# Mutating a minibinder against an anti-anti-sigma factor

The target is the anti-anti-sigma regulatory factor (antagonist of anti-sigma factor) from Cellvibrionales.

Target sequence: MQPGKILVAEQDGAFVIKLVGDVRLTLCTTMDEFFDEMLAVKGFASVVVDLADAVNIDSTTLGLLAKLAIKAKQRFHYIPLVLSTNPDITRVLESMSFDRVFRIREVPLISDEDLGELPVLPDSEEGVKRRVLEAHRVLMGMSESNRAKFRELVTLLEGQCY

Starting binder sequence: SEREERDEAFRIAERLAEEAAEGNEDAVKALYRILRAFFKAGESSAFILVFMLASRDVRRELLDLAEKNNEKELEKLLKKLVDIF

Folding the sequences together gives this model.
């Protein structure tokens, strides 16, 4: 089966980010660094996150997407758009309170020409751990349901005994 | 160095998780041995990261291995984690 990948395009500060396949933890550093670079672009105008071809989205990816949305609102007073045409993916987003940080639309992207694949960026175990912790802390801050869901995971990741 | 050894182990786990997701049963067993080693050493952070590298189906296979091998305490932890995802 094809591994997950991240496709992006940019024109005049308008970004499209498309998640394809099973986007797992191995792409967390690639994703997080691109999101930071994108929001730092002089003239940043908008971002659309297209999930139409995502098969599965893990909780770290969800947390990084939420972090992006929170930063976009704080820095630009802008609420990004998520496109999700798979009802199973939409249910996951809604269960994680994503409607609080994204505008969610059940429509396809009009055009996906000129999308380019982001390279996989390797990272240390420590770098991955920091991003996973941050992503889950973001999710936990979004709702009490998310806090309850991820509290034990975060405790274990922080090195608490089991 | 210890840091370099941990990063190498993490790279191996990343490759094993990818192979396991593609259906390689030996990779699943290798991941299970790594998880068990971290569990017994009390390395909860490393344990969680390796578990999170695995796909959804591989996580269920890891749970099944803990059941098959009568690893009662590891099985209890894996049951909790599978339910989170």

All structures and binding outcomes here are computational predictions, and none has been measured.

## 1. F39R

Does F39R make the binder less sticky toward the target?

Result: No, it is predicted to be about as sticky. The binder's F39 rests against target Y162, while arginine finds no lasting partner, suggesting that this aromatic contact is dispensable. The starting design remains the parent, meaning the best design so far.

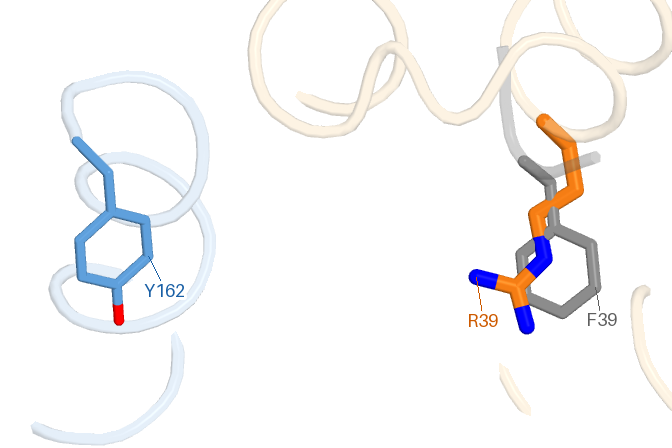
F39R beside target Y162, with the old side chain gray, the new one orange and target residues blue. Only one of the repeated predictions is pictured each time, with dashes for its possible hydrogen bonds; the text counts only contacts that most of the models share.

## 2. G42D, E43I, I84S

What is the net effect of G42D, E43I and I84S on binding?

Result: Essentially none is predicted, so the parent stays. Serine gives up most of I84's packing against target F150, and both loop positions stop grazing Y162. New packing by binder M52 and L81 against target L153 and L156 may compensate.

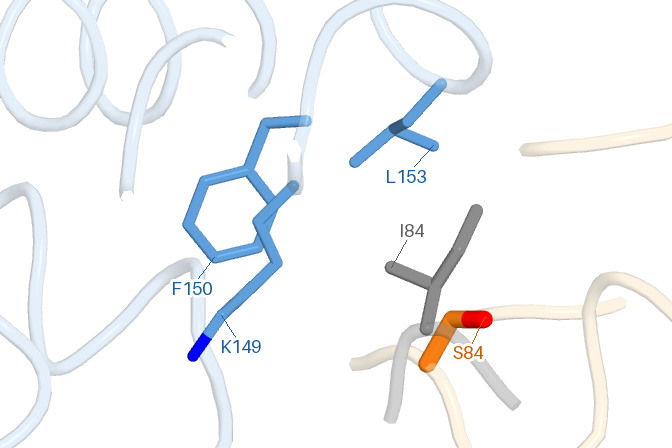
I84S with target K149, F150 and L153.

## 3. F39L

Would F39L disrupt binding?

Result: No, modelled binding looks undisturbed, and the parent is kept. Leucine is hydrophobic but, like arginine, fails to hold target Y162. Two very different replacements now suggest that this contact adds little.

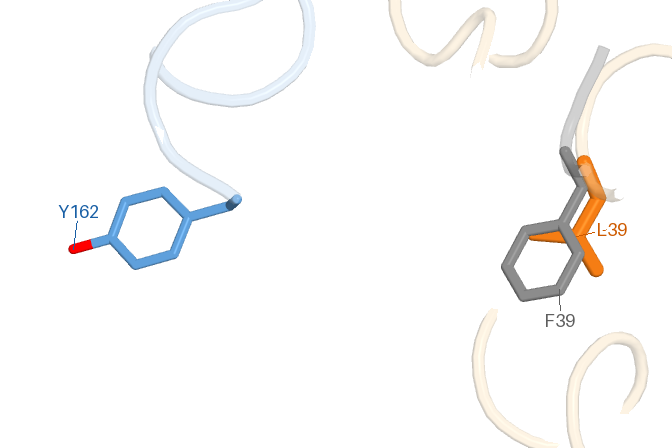
F39L with target Y162.

## 4. A17D, E43I, I84Y

Could A17D, E43I and I84Y cost the binder some grip?

Result: Yes, the predicted grip loosens greatly, and the candidate is dropped. Binder D17 gains a salt bridge to target R24, and Y84 lies against target K149, F150 and L153. However, binder S44 and S45 lose contacts with target L156, and binder F85 leaves L153. These losses may outweigh the gains, but no single mutation can be blamed.

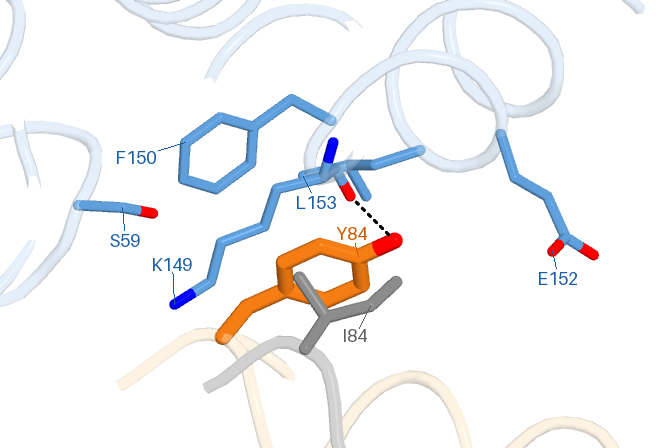
I84Y with target S59, K149, F150, E152 and L153.

## 5. A17P

With A17P, does the binder become less sticky?

Result: Yes, far less sticky in the prediction, so the parent stays. Alanine and proline both merely graze target R24, but binder D7 loses target S124 and E125. Proline lacks the backbone NH that helices use for hydrogen bonding, so it may distort the first helix, which carries D7.

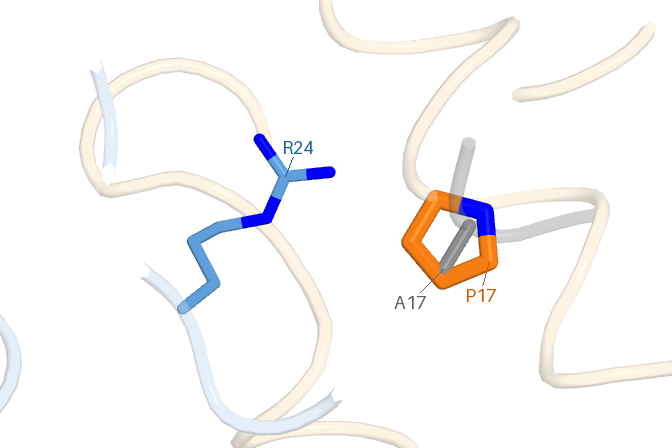
A17P with target R24.

## 6. G42M, S45M, F85V

On balance, what do G42M, S45M and F85V do to binding?

Result: No net effect is computed, and none is retained. Binder position 45 trades target L156 and L157 for E125 and K129, while binder M42 reaches target C161. The binder's V85 keeps target L153 and adds backbone hydrogen bonding to S59. Gains and losses may cancel.

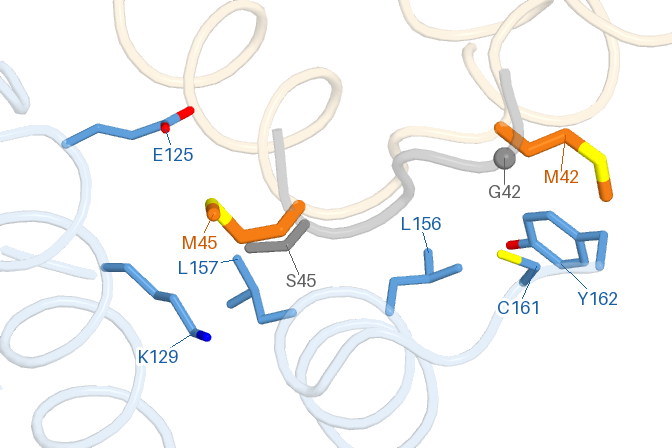
S45M and G42M with target E125, K129, L156, L157, C161 and Y162.

## 7. D7A, F39L, S55W

Would D7A, F39L and S55W disrupt binding?

Result: Yes, predicted binding is severely disrupted, and the parent stands. Alanine cannot reproduce D7's hydrogen bond to the backbone of target E125, and tryptophan loses S55's contact with target R24, although binder R56 gains a salt bridge to target D22. F39L alone is neutral, which points toward the other mutations without separating them.

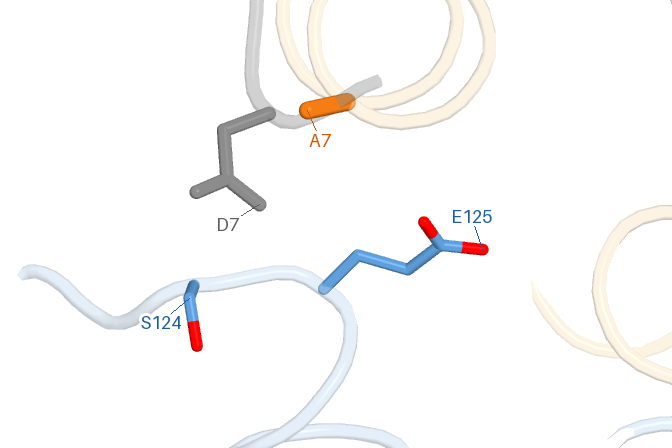
D7A with target S124 and E125.

## 8. G42P, L53K, A54G

Could G42P, L53K and A54G weaken the binder's grip?

Result: Yes, the modelled grip loosens, so they are discarded. Binder K53 keeps the backbone hydrogen bond to target R24 but loses leucine's packing against L25, plausibly because a charged side chain suits that nonpolar neighbor poorly. Binder D7 also loses its contacts. Proline and glycine could both alter the backbone, so the cause remains uncertain.

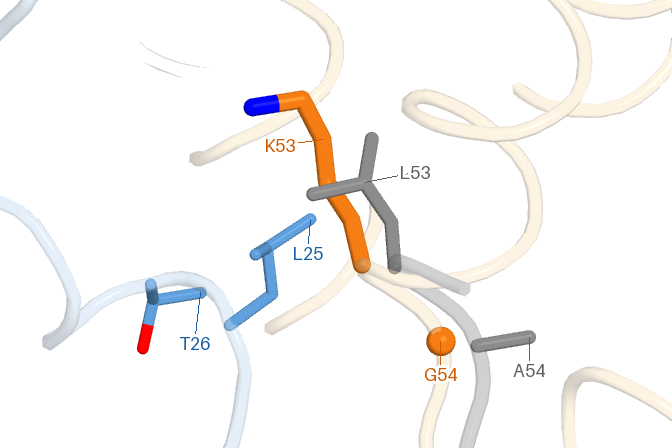
L53K and A54G with target L25 and T26.

## 9. L49N

Does L49N leave the binder less sticky?

Result: Yes, it is expected to be far less sticky, and leucine stays. The parent's L49 nestles among target E125, K129, V132 and L157. Polar asparagine probably cannot replace that hydrophobic packing, though the candidate cannot be placed reliably on the target, leaving its contacts unknown.

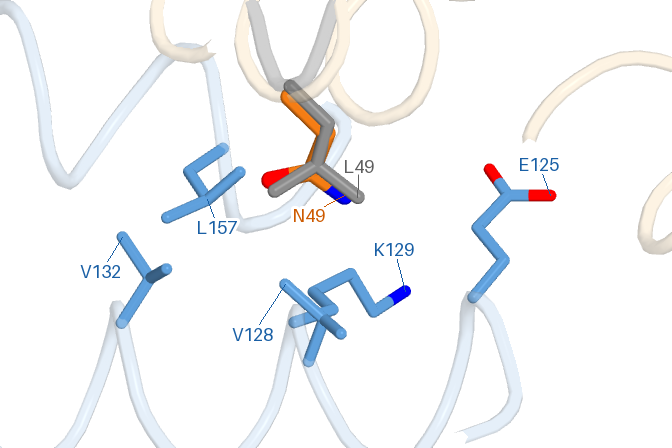
L49N laid onto the parent's pose, with target E125, V128, K129, V132 and L157.

## 10. E14N, E43V, L49W

What is the net effect of giving the parent E14N, E43V and L49W?

Result: A large net loss in binding is predicted, so the parent remains. Binder W49 still meets target K129, V132 and L157 but leaves E125, and binder D7 disengages. Tryptophan may be too bulky here. The other mutated positions hardly contact the target, but their influence cannot be excluded.

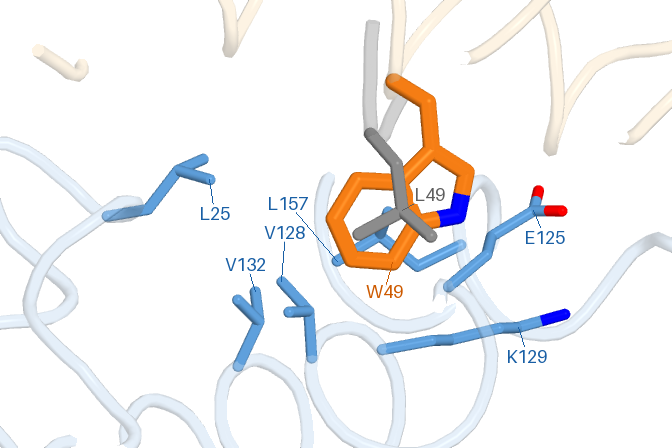
L49W with target L25, E125, V128, K129, V132 and L157.

## 11. F85Q

Would F85Q disrupt binding?

Result: No, it enhances predicted binding, and this candidate becomes the parent. The binder's last residue leaves target L153 to hydrogen-bond with N56 and the backbones of I57 and S59, while touching D58, V92 and M96. Binder M52 and I84 take over packing against L153, and binder L81 meets target L156. Both the new anchoring and the repacking may help.

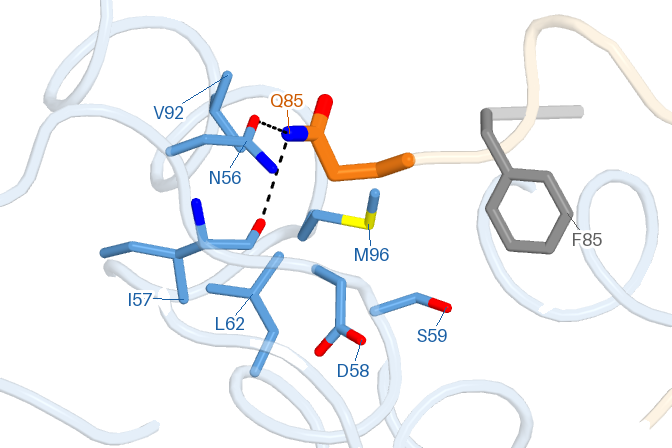
F85Q with target N56, I57, D58, S59, V92 and M96.

## 12. F10Y

Could F10Y cost the new parent some grip?

Result: No, the computed grip stays about as before, and F10 is kept. Either ring lies against target E125 and V128, so the added hydroxyl appears to offer nothing extra.

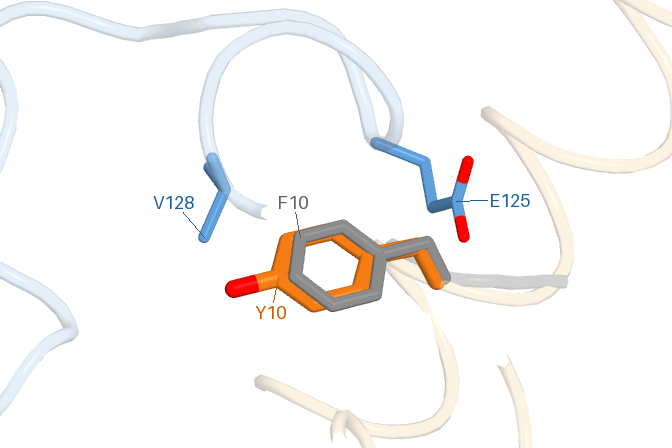
F10Y with target E125 and V128.

## 13. R11Q, L77M, L81I

With R11Q, L77M and L81I, is the binder less sticky?

Result: Yes, predicted stickiness falls sharply, and the parent stays. Binder Q11 loses a faint contact with target D123. Binder M77 gains packing on target L156, but I81 mostly withdraws from it. In the binder's third helix, S44 and S45 lose contacts with L156, and I48 leaves target L153. Reshaping the fifth helix at 77 and 81 may unsettle this shared patch, though no mutation is isolated.

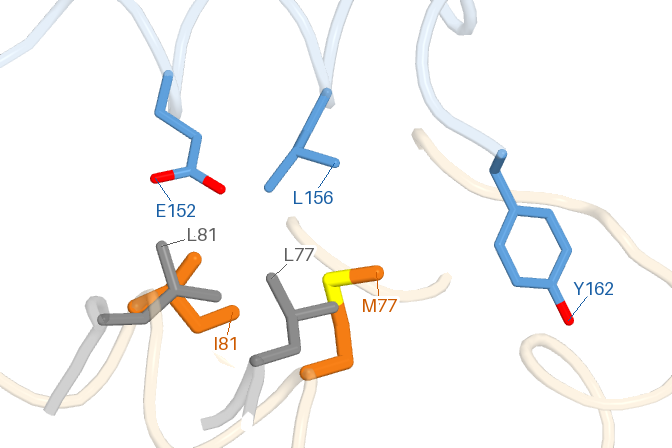
L77M and L81I with target E152, L156 and Y162.

## 14. S45A

What net effect does S45A have on binding?

Result: Essentially none in the model, so the parent is unchanged. Alanine keeps the backbone hydrogen bond with target L156 and adds packing against L157. The serine hydroxyl seems unnecessary.

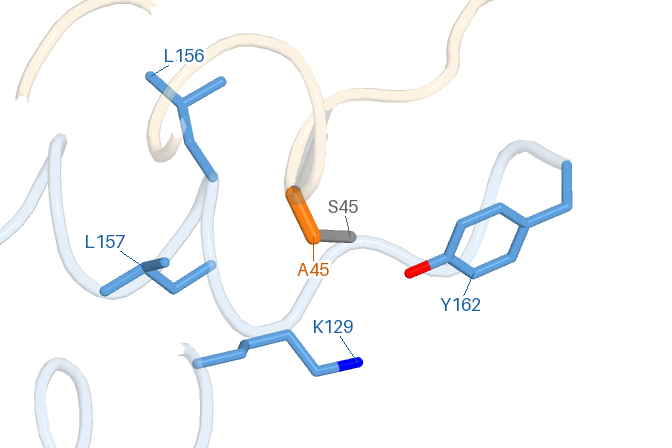
S45A with target K129, L156, L157 and Y162.

## 15. A41R, S45A, Q85I

Would A41R, S45A and Q85I disrupt binding?

Result: No, they enhance predicted binding, and all three pass into the new parent. Binder I85 sheds glutamine's side-chain contacts but keeps the backbone hydrogen bond with target S59. Binder R41 has no stable partner, and A45 behaves as it does alone. Elsewhere, binder E18 forms a salt bridge with target R24, and binder R56 hydrogen-bonds to target N56. These may help, but contacts at the mutated positions do not explain the gain.

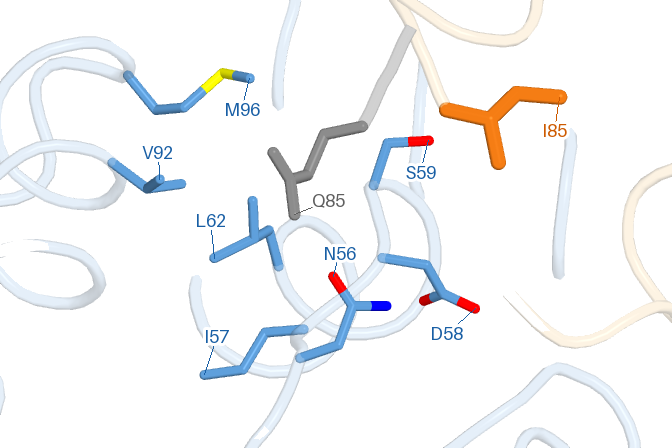
Q85I with target N56, I57, D58, S59, V92 and M96.

## 16. D7E, A46L, I48V

Could D7E, A46L and I48V loosen the binder's grip?

Result: No, the predicted grip is much as before, and the parent is kept. Binder E7 preserves the hydrogen bond to target E125's backbone, and V48 still touches target L153, L156 and L157, as might be expected of conservative changes. Binder L46 adds packing against E125 without evident benefit.

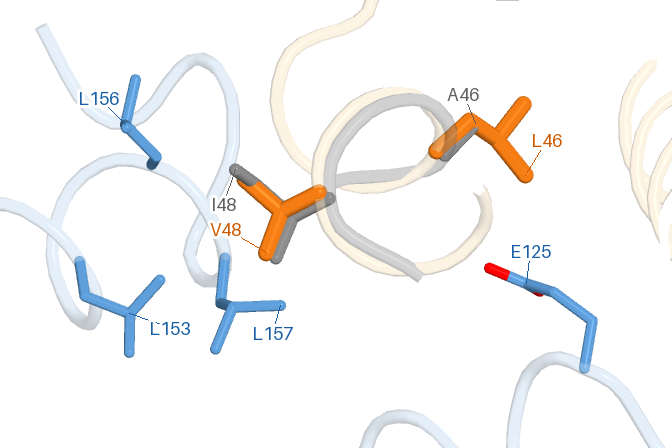
I48V and A46L with target E125, L153, L156 and L157.

## 17. E19K, A46L, I48V

Do E19K, A46L and I48V make the binder less sticky?

Result: No, it is modelled as about equally sticky, so the parent stays. Binder L46 and V48 repeat their contacts from the previous candidate. Position 19 has no lasting target contact with either charge, which may explain why the reversal is tolerated.

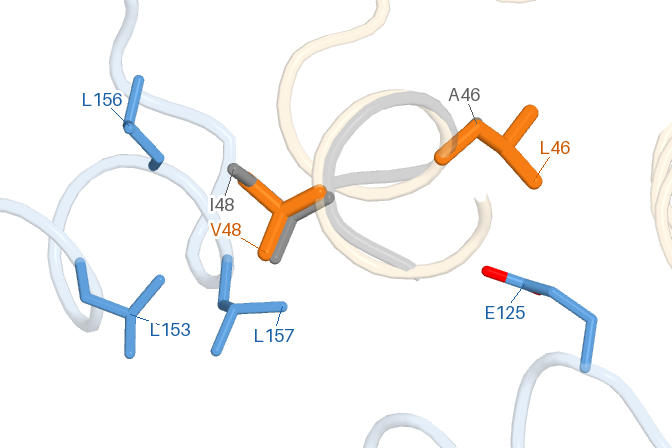
I48V and A46L beside target E125, L153, L156 and L157.

## What this target wants from a binder

The best design overall is candidate 15, which differs from the start by A41R, S45A and F85I. It is predicted to bind better than the start, with a confidently modelled interface.

Final binder sequence: SEREERDEAFRIAERLAEEAAEGNEDAVKALYRILRAFFKRGESAAFILVFMLASRDVRRELLDLAEKNNEKELEKLLKKLVDII

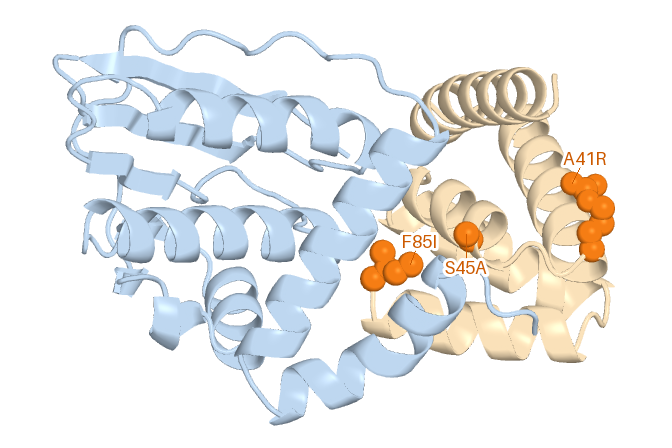
The final complex, with the target pale blue, the binder pale orange and side chains that differ from the start as orange spheres.

The predictions favor a hydrophobic center, with binder I48, L49, M52 and L53 covering target L25, V132, L153, L156 and L157. Leucine is favored at 49, and probably at 53 and 81, while 48 tolerates valine.

Around that center, they favor an acidic residue at binder position 7 to bond with target E125's backbone, an aromatic ring at 10 and alanine at 17. Serine or alanine at 45 preserves the backbone bond to target L156. Both improved designs tie the backbone of binder residue 85 to target S59, although candidate 6 makes that bond without a net gain.

The predictions argue against proline at 17 and asparagine at 49. Less certainly, because other mutations accompany them, they disfavor alanine at 7, tryptophan at 49 and lysine at 53. Contact with target Y162 appears optional, and new peripheral contacts seem a poor trade for disturbing the center.